User: My target is a DUF2892 domain-containing protein from an Elusimicrobiota bacterium: MLNRPATRIEDNTDQSINKRIREQAQERVARLATAPDEDVRRRMLELEYEWDVERAVEANMSLAVVATLLLGRFLDRRFYALTGVVGGFLLNHAARGWCPPLPALRRRGFRTAREIDEEHRALETALRSRSAAKDAAKQEEKKKRAAPDMAEREYIPYTD

My starting minibinder is: SEEEEEEDELILLILIRVLIHFILLAGQPIARPRRYELREEGYGEEYVEEEAEEGEEFFYYMRLYNLIIIFILILILIAKVASQ

Predicted starting complex, target first:
């Protein structure tokens, strides 16, 4: 029974850890809510280069396959059995989203690509909303200059 | 010897497949869905999200297929060595 590709890591992680990771991301977004637009864009760039947990696990386990393979060739053939074990765990990680180092990496805060993308989109939405607010303010100012008598109509409420 | 040549061939094939695996890791599009949004206005976000999910599934299955081949080659190597 295979987990869905997008959530297989989260499904195999303790929910308290998943919650902590999400809360930490939300806290970072909240701290940037009052920050200059430049700081928000810099954080978004940092997120684009953040390495997700899947890449970290698969790269390290693949290096372990190579290392144990070479040990089996040049030191002792019994290392090929270890190569098989590491390869099996690597395949299990790719298929089911679990491997021996996964709990440790998740506890250290390594995030899935989906989790990283959630923070990136939250920051992008914040920037877009700031841009929309600026555009709305410009349109109000433009409307007031184009029709000075309209200032008297602001005294007479007819819409909210 | 012929046995050493066969062992070395299997090792070479496994190493080539591991290299392909690293290339697939580097080619994952998950980290860059934002590029499509820069070309599109607001509604492009939905397109970018859908394309990212499709690309993610494509690279996932390519990685999985390649890892299955790596594991099979390792098992063949083990079986060959055990038969000596």
């Amino acid at each position: 029974m295979l987990n869905r590709p997008a959530t297989r890591i989260e499904d195999n992680t303790d929910q308290s850890i998943n919650k902590r990771i999400r809360e930490q991301a939300q806290e970072r977004v909240a701290r940037l809510a009052t920050a200059p637009d430049e700081d928000v864009r810099r954080r978004m760039l940092e997120l684009e280069y953040e390495w997700d947990v899947e890449r970290a696990v698969e790269a390290n386990m693949s290096l372990a396959v190579v290392a144990t393979l070479l040990l089996g060739r040049f030191l002792d053939r019994r290392f090929y059995a270890l190569t098989g074990v590491v390869g099996g765990f690597l395949l299990n990680h790719a298929a089911r989203g679990w491997c021996p180092p996964l709990p440790a990496l998740r506890r250290r805060g390594f995030r899935t690509a989906r989790e990283i993308d959630e923070e990136h989109r939250a920051l992008e939405t914040a920037l877009r909303s700031r841009s929309a607010a600026k555009d709305a303010a410009k349109q109000e100012e433009k409307k007031k200059r184009a029709a000075p008598d309209m200032a008297e109509r602001e005294y007479i409420p007819y819409t909210d | 010897s012929e046995e050493e040549e066969e062992e070395d061939e299997l090792i070479l094939l496994i190493l080539i497949r591991v290299l392909i695996h690293f290339i697939l890791l580097a080619g994952q599009p998950i980290a860059r869905p934002r590029r499509y949004e820069l070309r599109e206005e607001g509604y492009g976000e939905e397109y970018v999200e859908e394309e990212a999910e499709e690309g993610e599934e494509f690279f996932y299955y390519m990685r999985l297929y390649n890892l299955i081949i790596i594991f099979i080659l390792i098992l063949i190597l083990i079986a060959k060595v055990a038969s000596q």

Where does it sit?

Expert: Its two helices lie along a largely nonpolar helical stretch of the target, from Ala59 to Ala95, with charged target residues such as Glu58, Arg73 and Arg121 around the edges. All structures and binding outcomes here are computed, not measured.

User: Binder Ile11 touches target Leu69 and Arg73, and binder Glu45 pairs with target Arg128. What is the expected effect of Ile11→Val + Glu45→Pro?

Expert: Little change in binding is expected, so the parent sequence stays. Val11 keeps target Leu69, while Pro45 has no steady partner. The salt bridge seems dispensable.

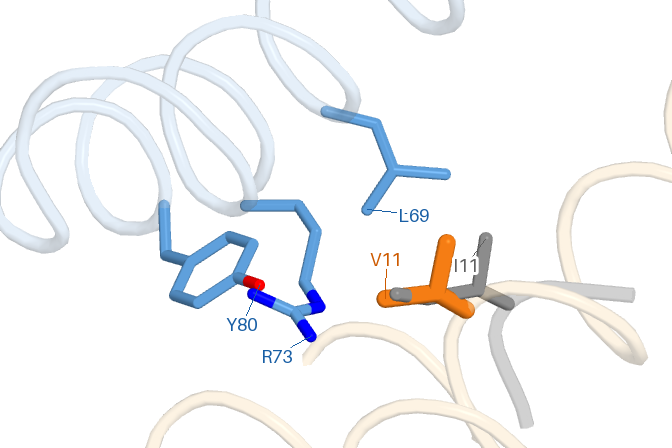
Ile11→Val by target Leu69, Arg73 and Tyr80, with the old side chain gray, the new one orange and target residues blue. The close-ups each come from a single predicted structure, whose polar contacts are dashed; the text counts only contacts that most of the models share.

User: Val18 rests on target Val66, and Ile78 on target Tyr80. Does Val18→Thr + Ile78→Tyr favour or disfavour binding?

Expert: It strongly disfavours predicted binding and is dropped. No reliable pose emerges. A hydroxyl may suit the nonpolar contact at 18 poorly, or tyrosine may crowd position 78.

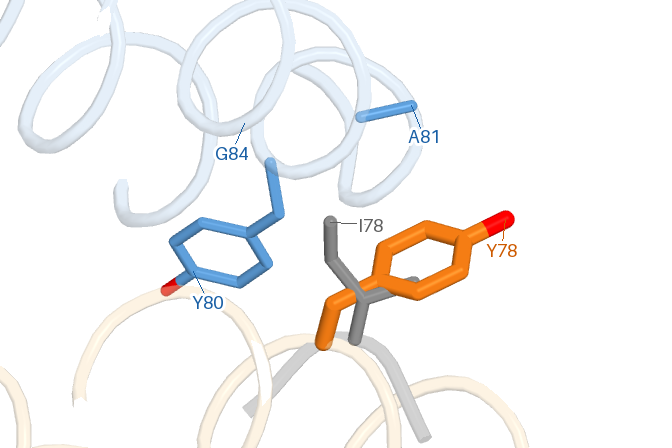
Ile78→Tyr by target Tyr80, Ala81 and Gly84.

User: Leu77 lies against target Tyr80, and Glu45 still pairs with target Arg128. Can I order Glu45→Tyr + Leu77→Ile without losing binding?

Expert: Yes, predicted binding holds steady, though the parent stays. Tyr45 finds no lasting contact, and Ile77 keeps target Tyr80, which apparently accepts either aliphatic shape.

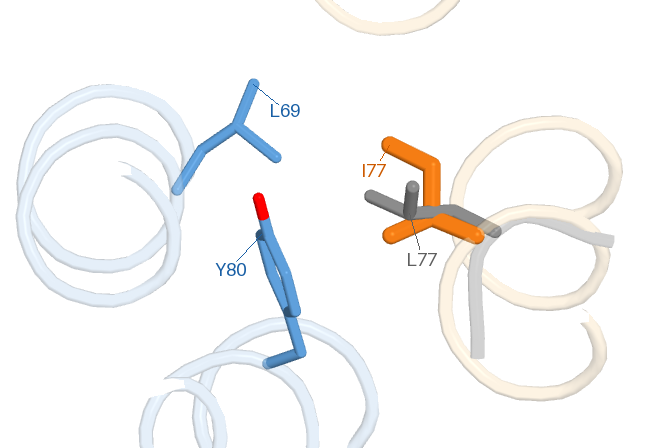
Leu77→Ile by target Leu69 and Tyr80.

User: Pro33 grazes target Asp117, and Tyr36 has no steady partner. Is Pro33→Val + Tyr36→Phe neutral?

Expert: No, it is predicted to be beneficial and becomes the parent sequence. Val33 meets target Glu48, Phe36 settles against target Met44, His120 and Glu124, and binder Arg32 gains contacts too. Removing proline may relax the helix, and phenylalanine is easier to bury than tyrosine, but their contributions cannot be separated.

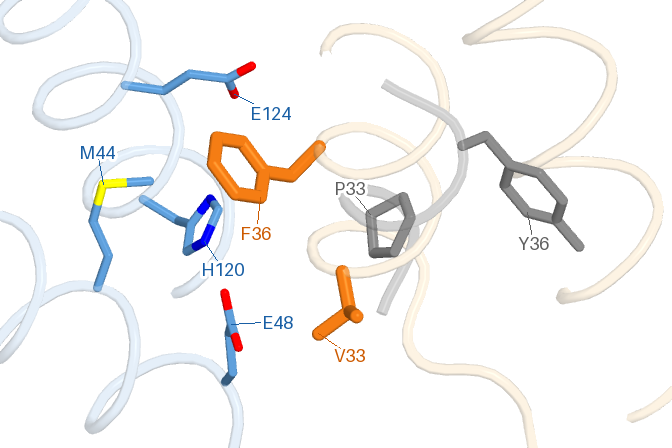
Pro33→Val + Tyr36→Phe by target Met44, Glu48, His120 and Glu124, with the old binder laid onto the new pose.

User: Arg39 pairs with target Glu124 near target Arg121 and Arg128, while Glu57 has no steady contact. What should Arg39→Tyr + Glu57→Leu do?

Expert: It is expected to have no real effect and is not kept. Tyr39 lies against target Glu124 and Arg128, and Leu57 only brushes target Pro5. Losing both an attraction and nearby repulsion may even out.

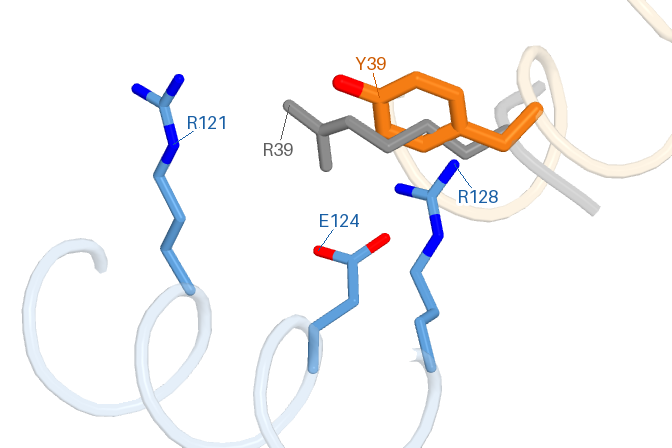
Arg39→Tyr by target Arg121, Glu124 and Arg128.

User: Binder Glu4 pairs with target Arg73, and Phe36 touches target Met44, His120 and Glu124. Does Glu4→Leu + Phe36→Tyr help or hurt?

Expert: Neither, by prediction, so the parent stands. Leu4 skims target Arg77, and Tyr36 shifts to target Glu48. This suggests the earlier gain does not rest on phenylalanine alone.

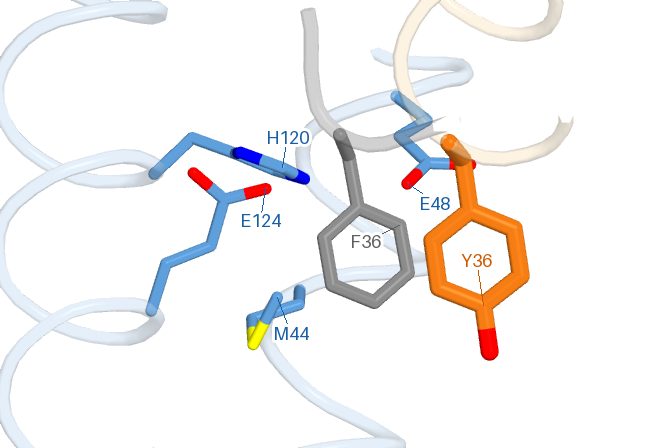
Phe36→Tyr by target Met44, Glu48, His120 and Glu124.

User: Leu15 covers target Val66 and Leu69, and Ile68 touches target Leu91. Is Leu15→Ile + Ile68→Met safe to order?

Expert: Yes, modelled binding holds, but it is not carried forward. Ile15 only grazes target Leu69 and Leu70, while Met68 keeps target Leu91. These nonpolar contacts seem to tolerate reshaping.

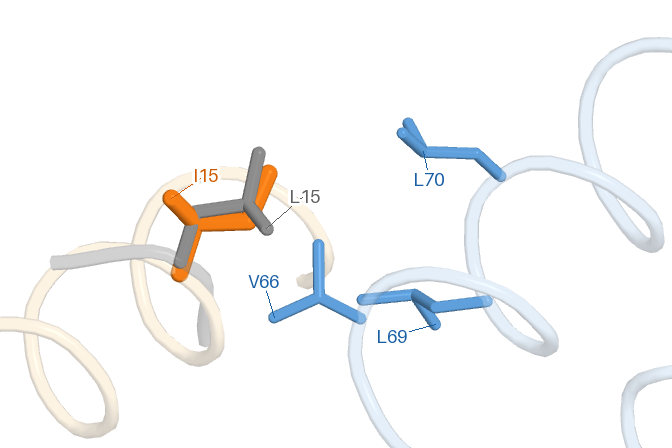
Leu15→Ile by target Val66, Leu69 and Leu70.

User: Phe22 sits on target Ala59, Ser62 and Leu63, and Phe71 on target Gly87, Gly88 and Leu91. Is Phe22→Tyr + Phe71→Ile a neutral change?

Expert: No, it is predicted to be highly detrimental and is discarded. The complex has no dependable pose. Glycines leave a flat surface that a ring probably covers better than isoleucine, and position 22 may dislike a polar group. Either could be responsible.

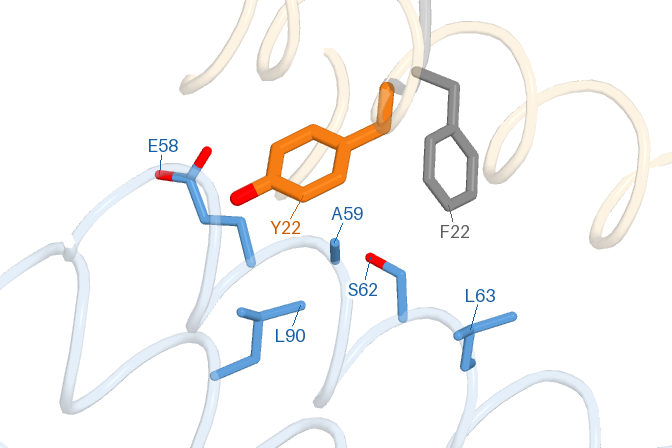
Phe22→Tyr by target Glu58, Ala59, Ser62, Leu63 and Leu90.

User: Glu45 now pairs with target Arg121, and binder Arg63 with target Glu58. What do you expect from Glu45→Val + Arg63→Leu?

Expert: Binding is expected to diminish sharply, with no trustworthy pose, so the parent stays. Position 45 has already tolerated proline and tyrosine, making the lost Arg63 salt bridge the likelier cause.

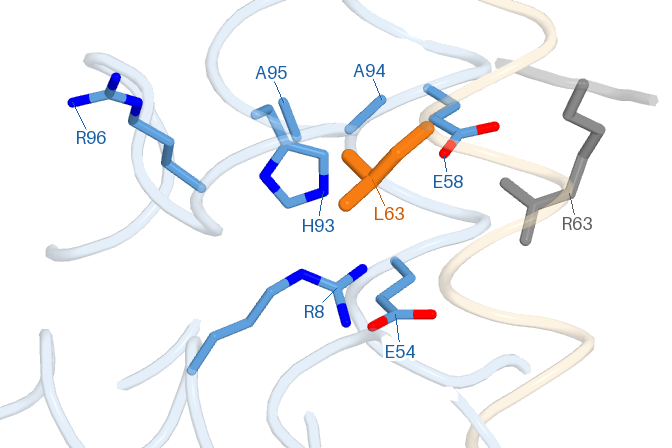
Arg63→Leu by target Arg8, Glu54 and Glu58, with the variant laid onto the earlier design's pose.

User: Arg39 pairs with target Glu124, and binder Glu49 with target Arg121. Does Arg39→Lys + Glu49→Asp favour or disfavour binding?

Expert: It does neither in the prediction and is set aside. Both salt bridges survive, presumably because each substitution preserves the charge.

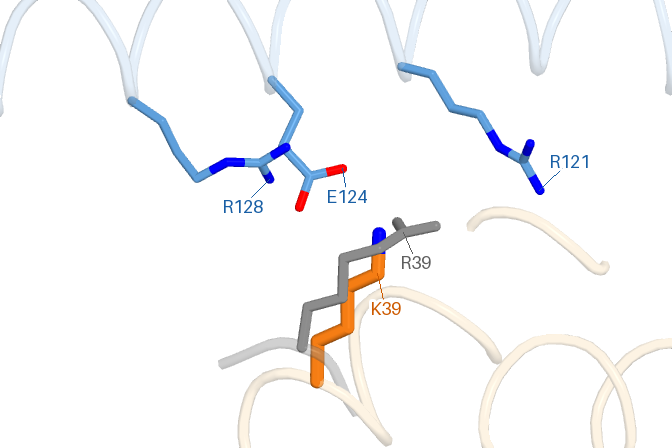
Arg39→Lys by target Arg121, Glu124 and Arg128.

User: Phe22 covers target Ala59, Ser62 and Leu63, and Arg35 pairs with target Asp117. Can I order Phe22→Arg + Arg35→Glu without worry?

Expert: No, predicted binding drops, and the parent stands. The pose shifts, Arg22 pairs with target Glu58, and Glu35 sits near the like charge of target Asp117. The new salt bridge probably cannot repay that repulsion and the lost ring.

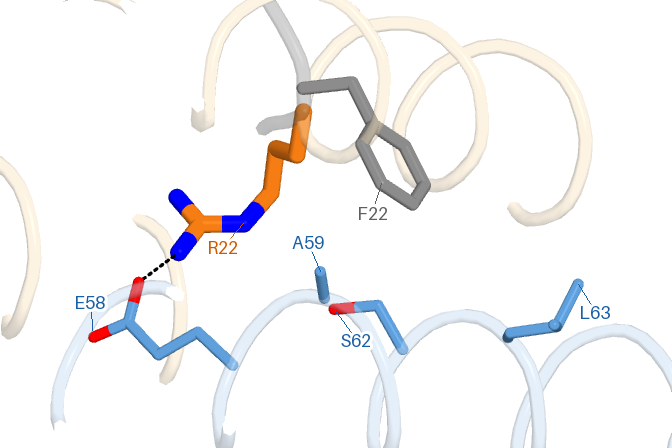
Phe22→Arg by target Glu58, Ala59, Ser62 and Leu63.

User: Tyr61 brushes target Asn3 and Arg4, and Leu64 touches target Ala94. Is Tyr61→Gln + Leu64→Phe neutral?

Expert: No, it is beneficial by prediction and becomes the parent sequence. Gln61 meets target Met1, and Phe64 spans target Leu2, Ala94 and Ala95. Small alanines plausibly leave room for a broad ring, though Gln61 may also contribute.

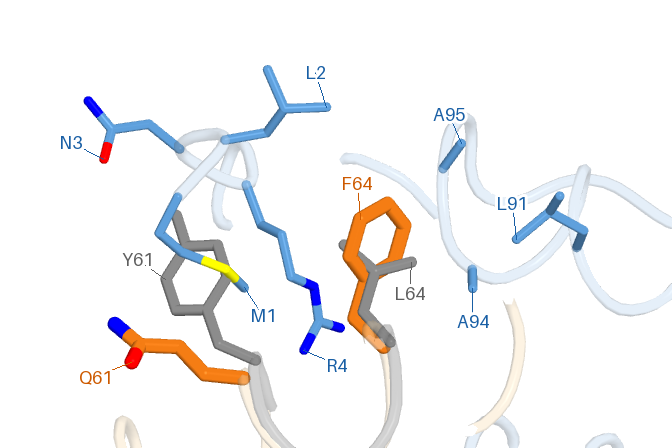
Tyr61→Gln + Leu64→Phe by target Met1, Leu2, Ala94 and Ala95.

User: Phe64 now covers those three residues, and Leu67 rests on target Leu90. What is the expected effect of Phe64→Leu + Leu67→Phe?

Expert: It is expected to diminish binding and is not kept. Leu64 scarcely reaches target Leu91 and Ala94, while Phe67 touches target Glu58, Leu90 and Ala94. A ring at 67 apparently cannot replace one at 64 and may itself fit poorly.

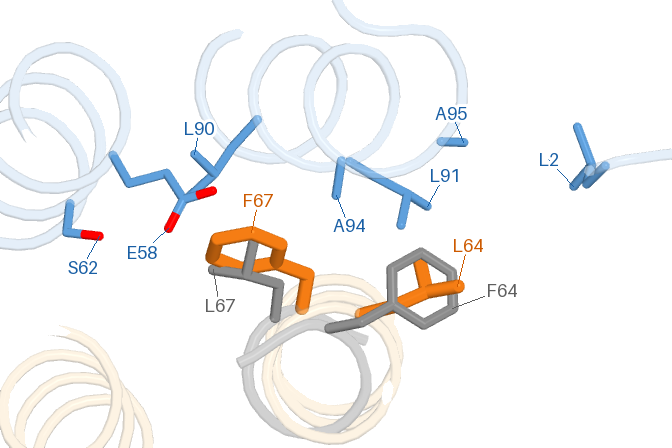
Phe64→Leu + Leu67→Phe by target Leu2, Glu58, Leu90, Ala94 and Ala95.

User: Pro29 has no steady partner, and Val33 touches target Glu48. Does Pro29→Ala + Val33→Arg help or hurt?

Expert: It favours predicted binding, and this candidate becomes the parent sequence. Ala29 grazes target Arg55, and Arg33 lies against target Tyr49. Binder Arg32 and Arg39 gain salt bridges to target Asp52 and Asp117, respectively. Alanine may steady the helix, and arginine may suit the acidic neighbourhood, but neither is tested alone.

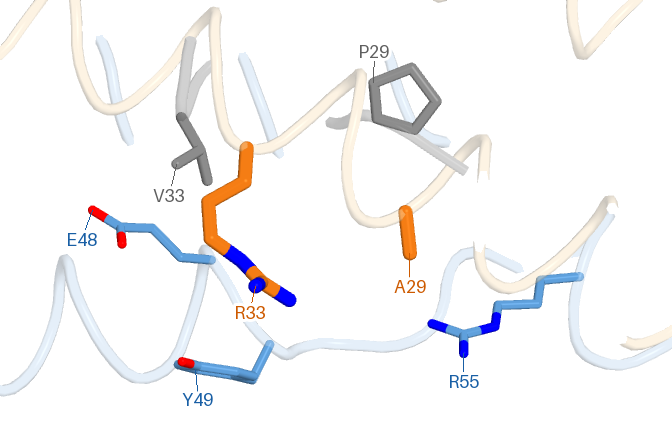
Pro29→Ala + Val33→Arg by target Glu48, Tyr49 and Arg55.

User: Glu37 has no steady contact, and Leu77 rests on target Tyr80. Could I order Glu37→Gln + Leu77→Thr without losing binding?

Expert: Yes, binding is predicted to hold, and the parent is unchanged. Gln37 stays free, and Thr77 still meets target Tyr80, so a modest contact there seems sufficient.

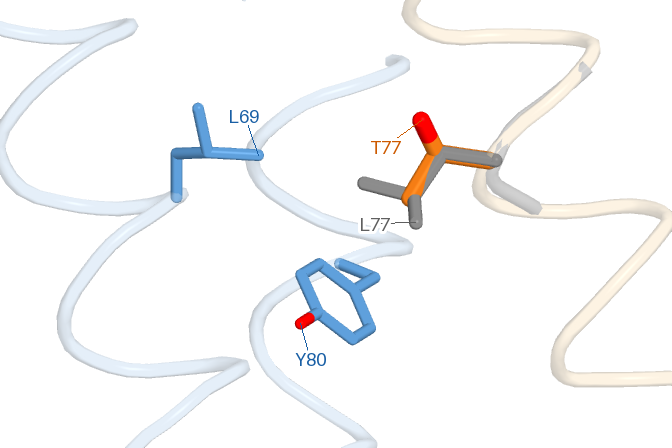
Leu77→Thr by target Leu69 and Tyr80.

User: Ile14 touches target Leu69, and Leu67 touches target Glu58 and Leu90. Is Ile14→His + Leu67→Tyr neutral?

Expert: No, it is predicted to be detrimental and is dropped. Tyr67 hydrogen-bonds to target Glu58. His14 keeps target Leu69, but binder Ile11 and Leu15 lose it. Polarity at 14 or bulk at 67 may outweigh the new bond.

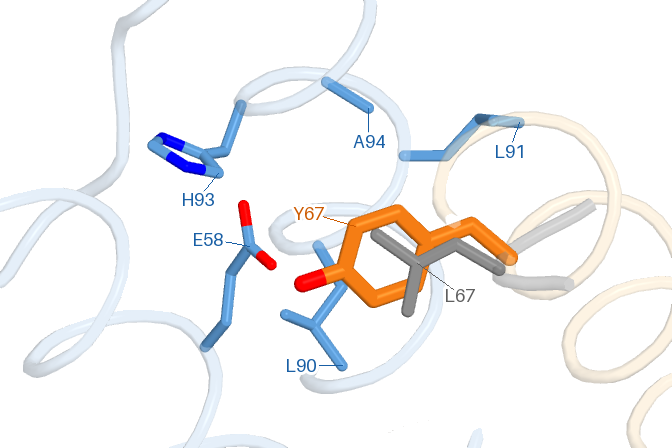
Leu67→Tyr by target Glu58, Leu90 and Ala94.

User: Glu45 lies against target Arg121, and Leu67 against target Glu58 and Leu90. What should Glu45→Pro + Leu67→His do?

Expert: It is expected to weaken binding, so the parent stays. Pro45 loses its contact, His67 additionally reaches target Ala94, and binder Arg32 loses its salt bridge to target Asp52. Since Pro45 is tolerated in an earlier candidate, the ring at 67 is the likelier cause.

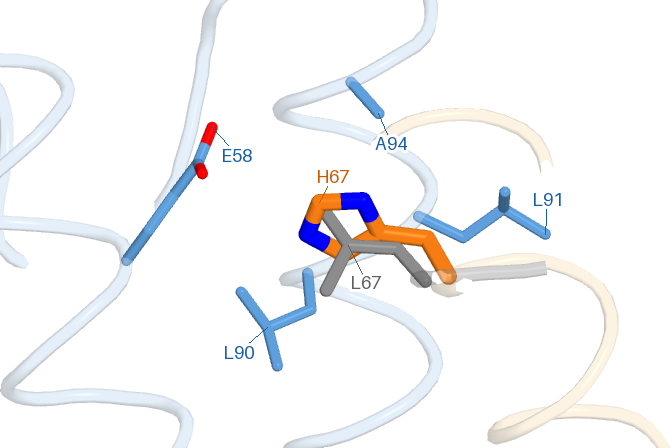
Leu67→His by target Glu58, Leu90, Leu91 and Ala94.

User: Which design comes out best, and what does this target want?

Expert: The best carries Pro29→Ala + Pro33→Arg + Tyr36→Phe + Tyr61→Gln + Leu64→Phe and is predicted to bind far better than the start: SEEEEEEDELILLILIRVLIHFILLAGQAIARRRRFELREEGYGEEYVEEEAEEGEEFFYQMRFYNLIIIFILILILIAKVASQ

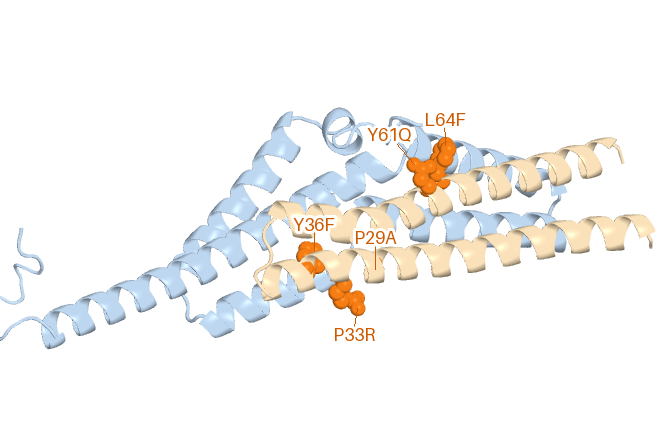
The final complex, with the target pale blue, the binder pale orange and side chains that differ from the start as orange spheres.

The predictions favour phenylalanines over the target's small residues: binder Phe22 on Ala59 and Ser62, Phe64 on Ala94 and Ala95, and Phe71 on Gly87 and Gly88. Around them, they favour aliphatic binder residues, with Ile14 and Val18 on target Leu69 and Val66, Leu67 on target Leu90, and Ile78 on target Tyr80.

They also favour keeping binder Arg63 opposite target Glu58, and a proline-free stretch from 29 to 39 whose arginines meet target Tyr49, Asp52 and Asp117. Binder positions 39, 45 and 77 look forgiving.

The changes to avoid, by prediction, are polar groups at binder positions 14, 18 and 22, rings at 67 and 78, an acid at 35, and loss of Arg63 or Phe71. Because every candidate pairs two substitutions, each single-position preference remains an inference.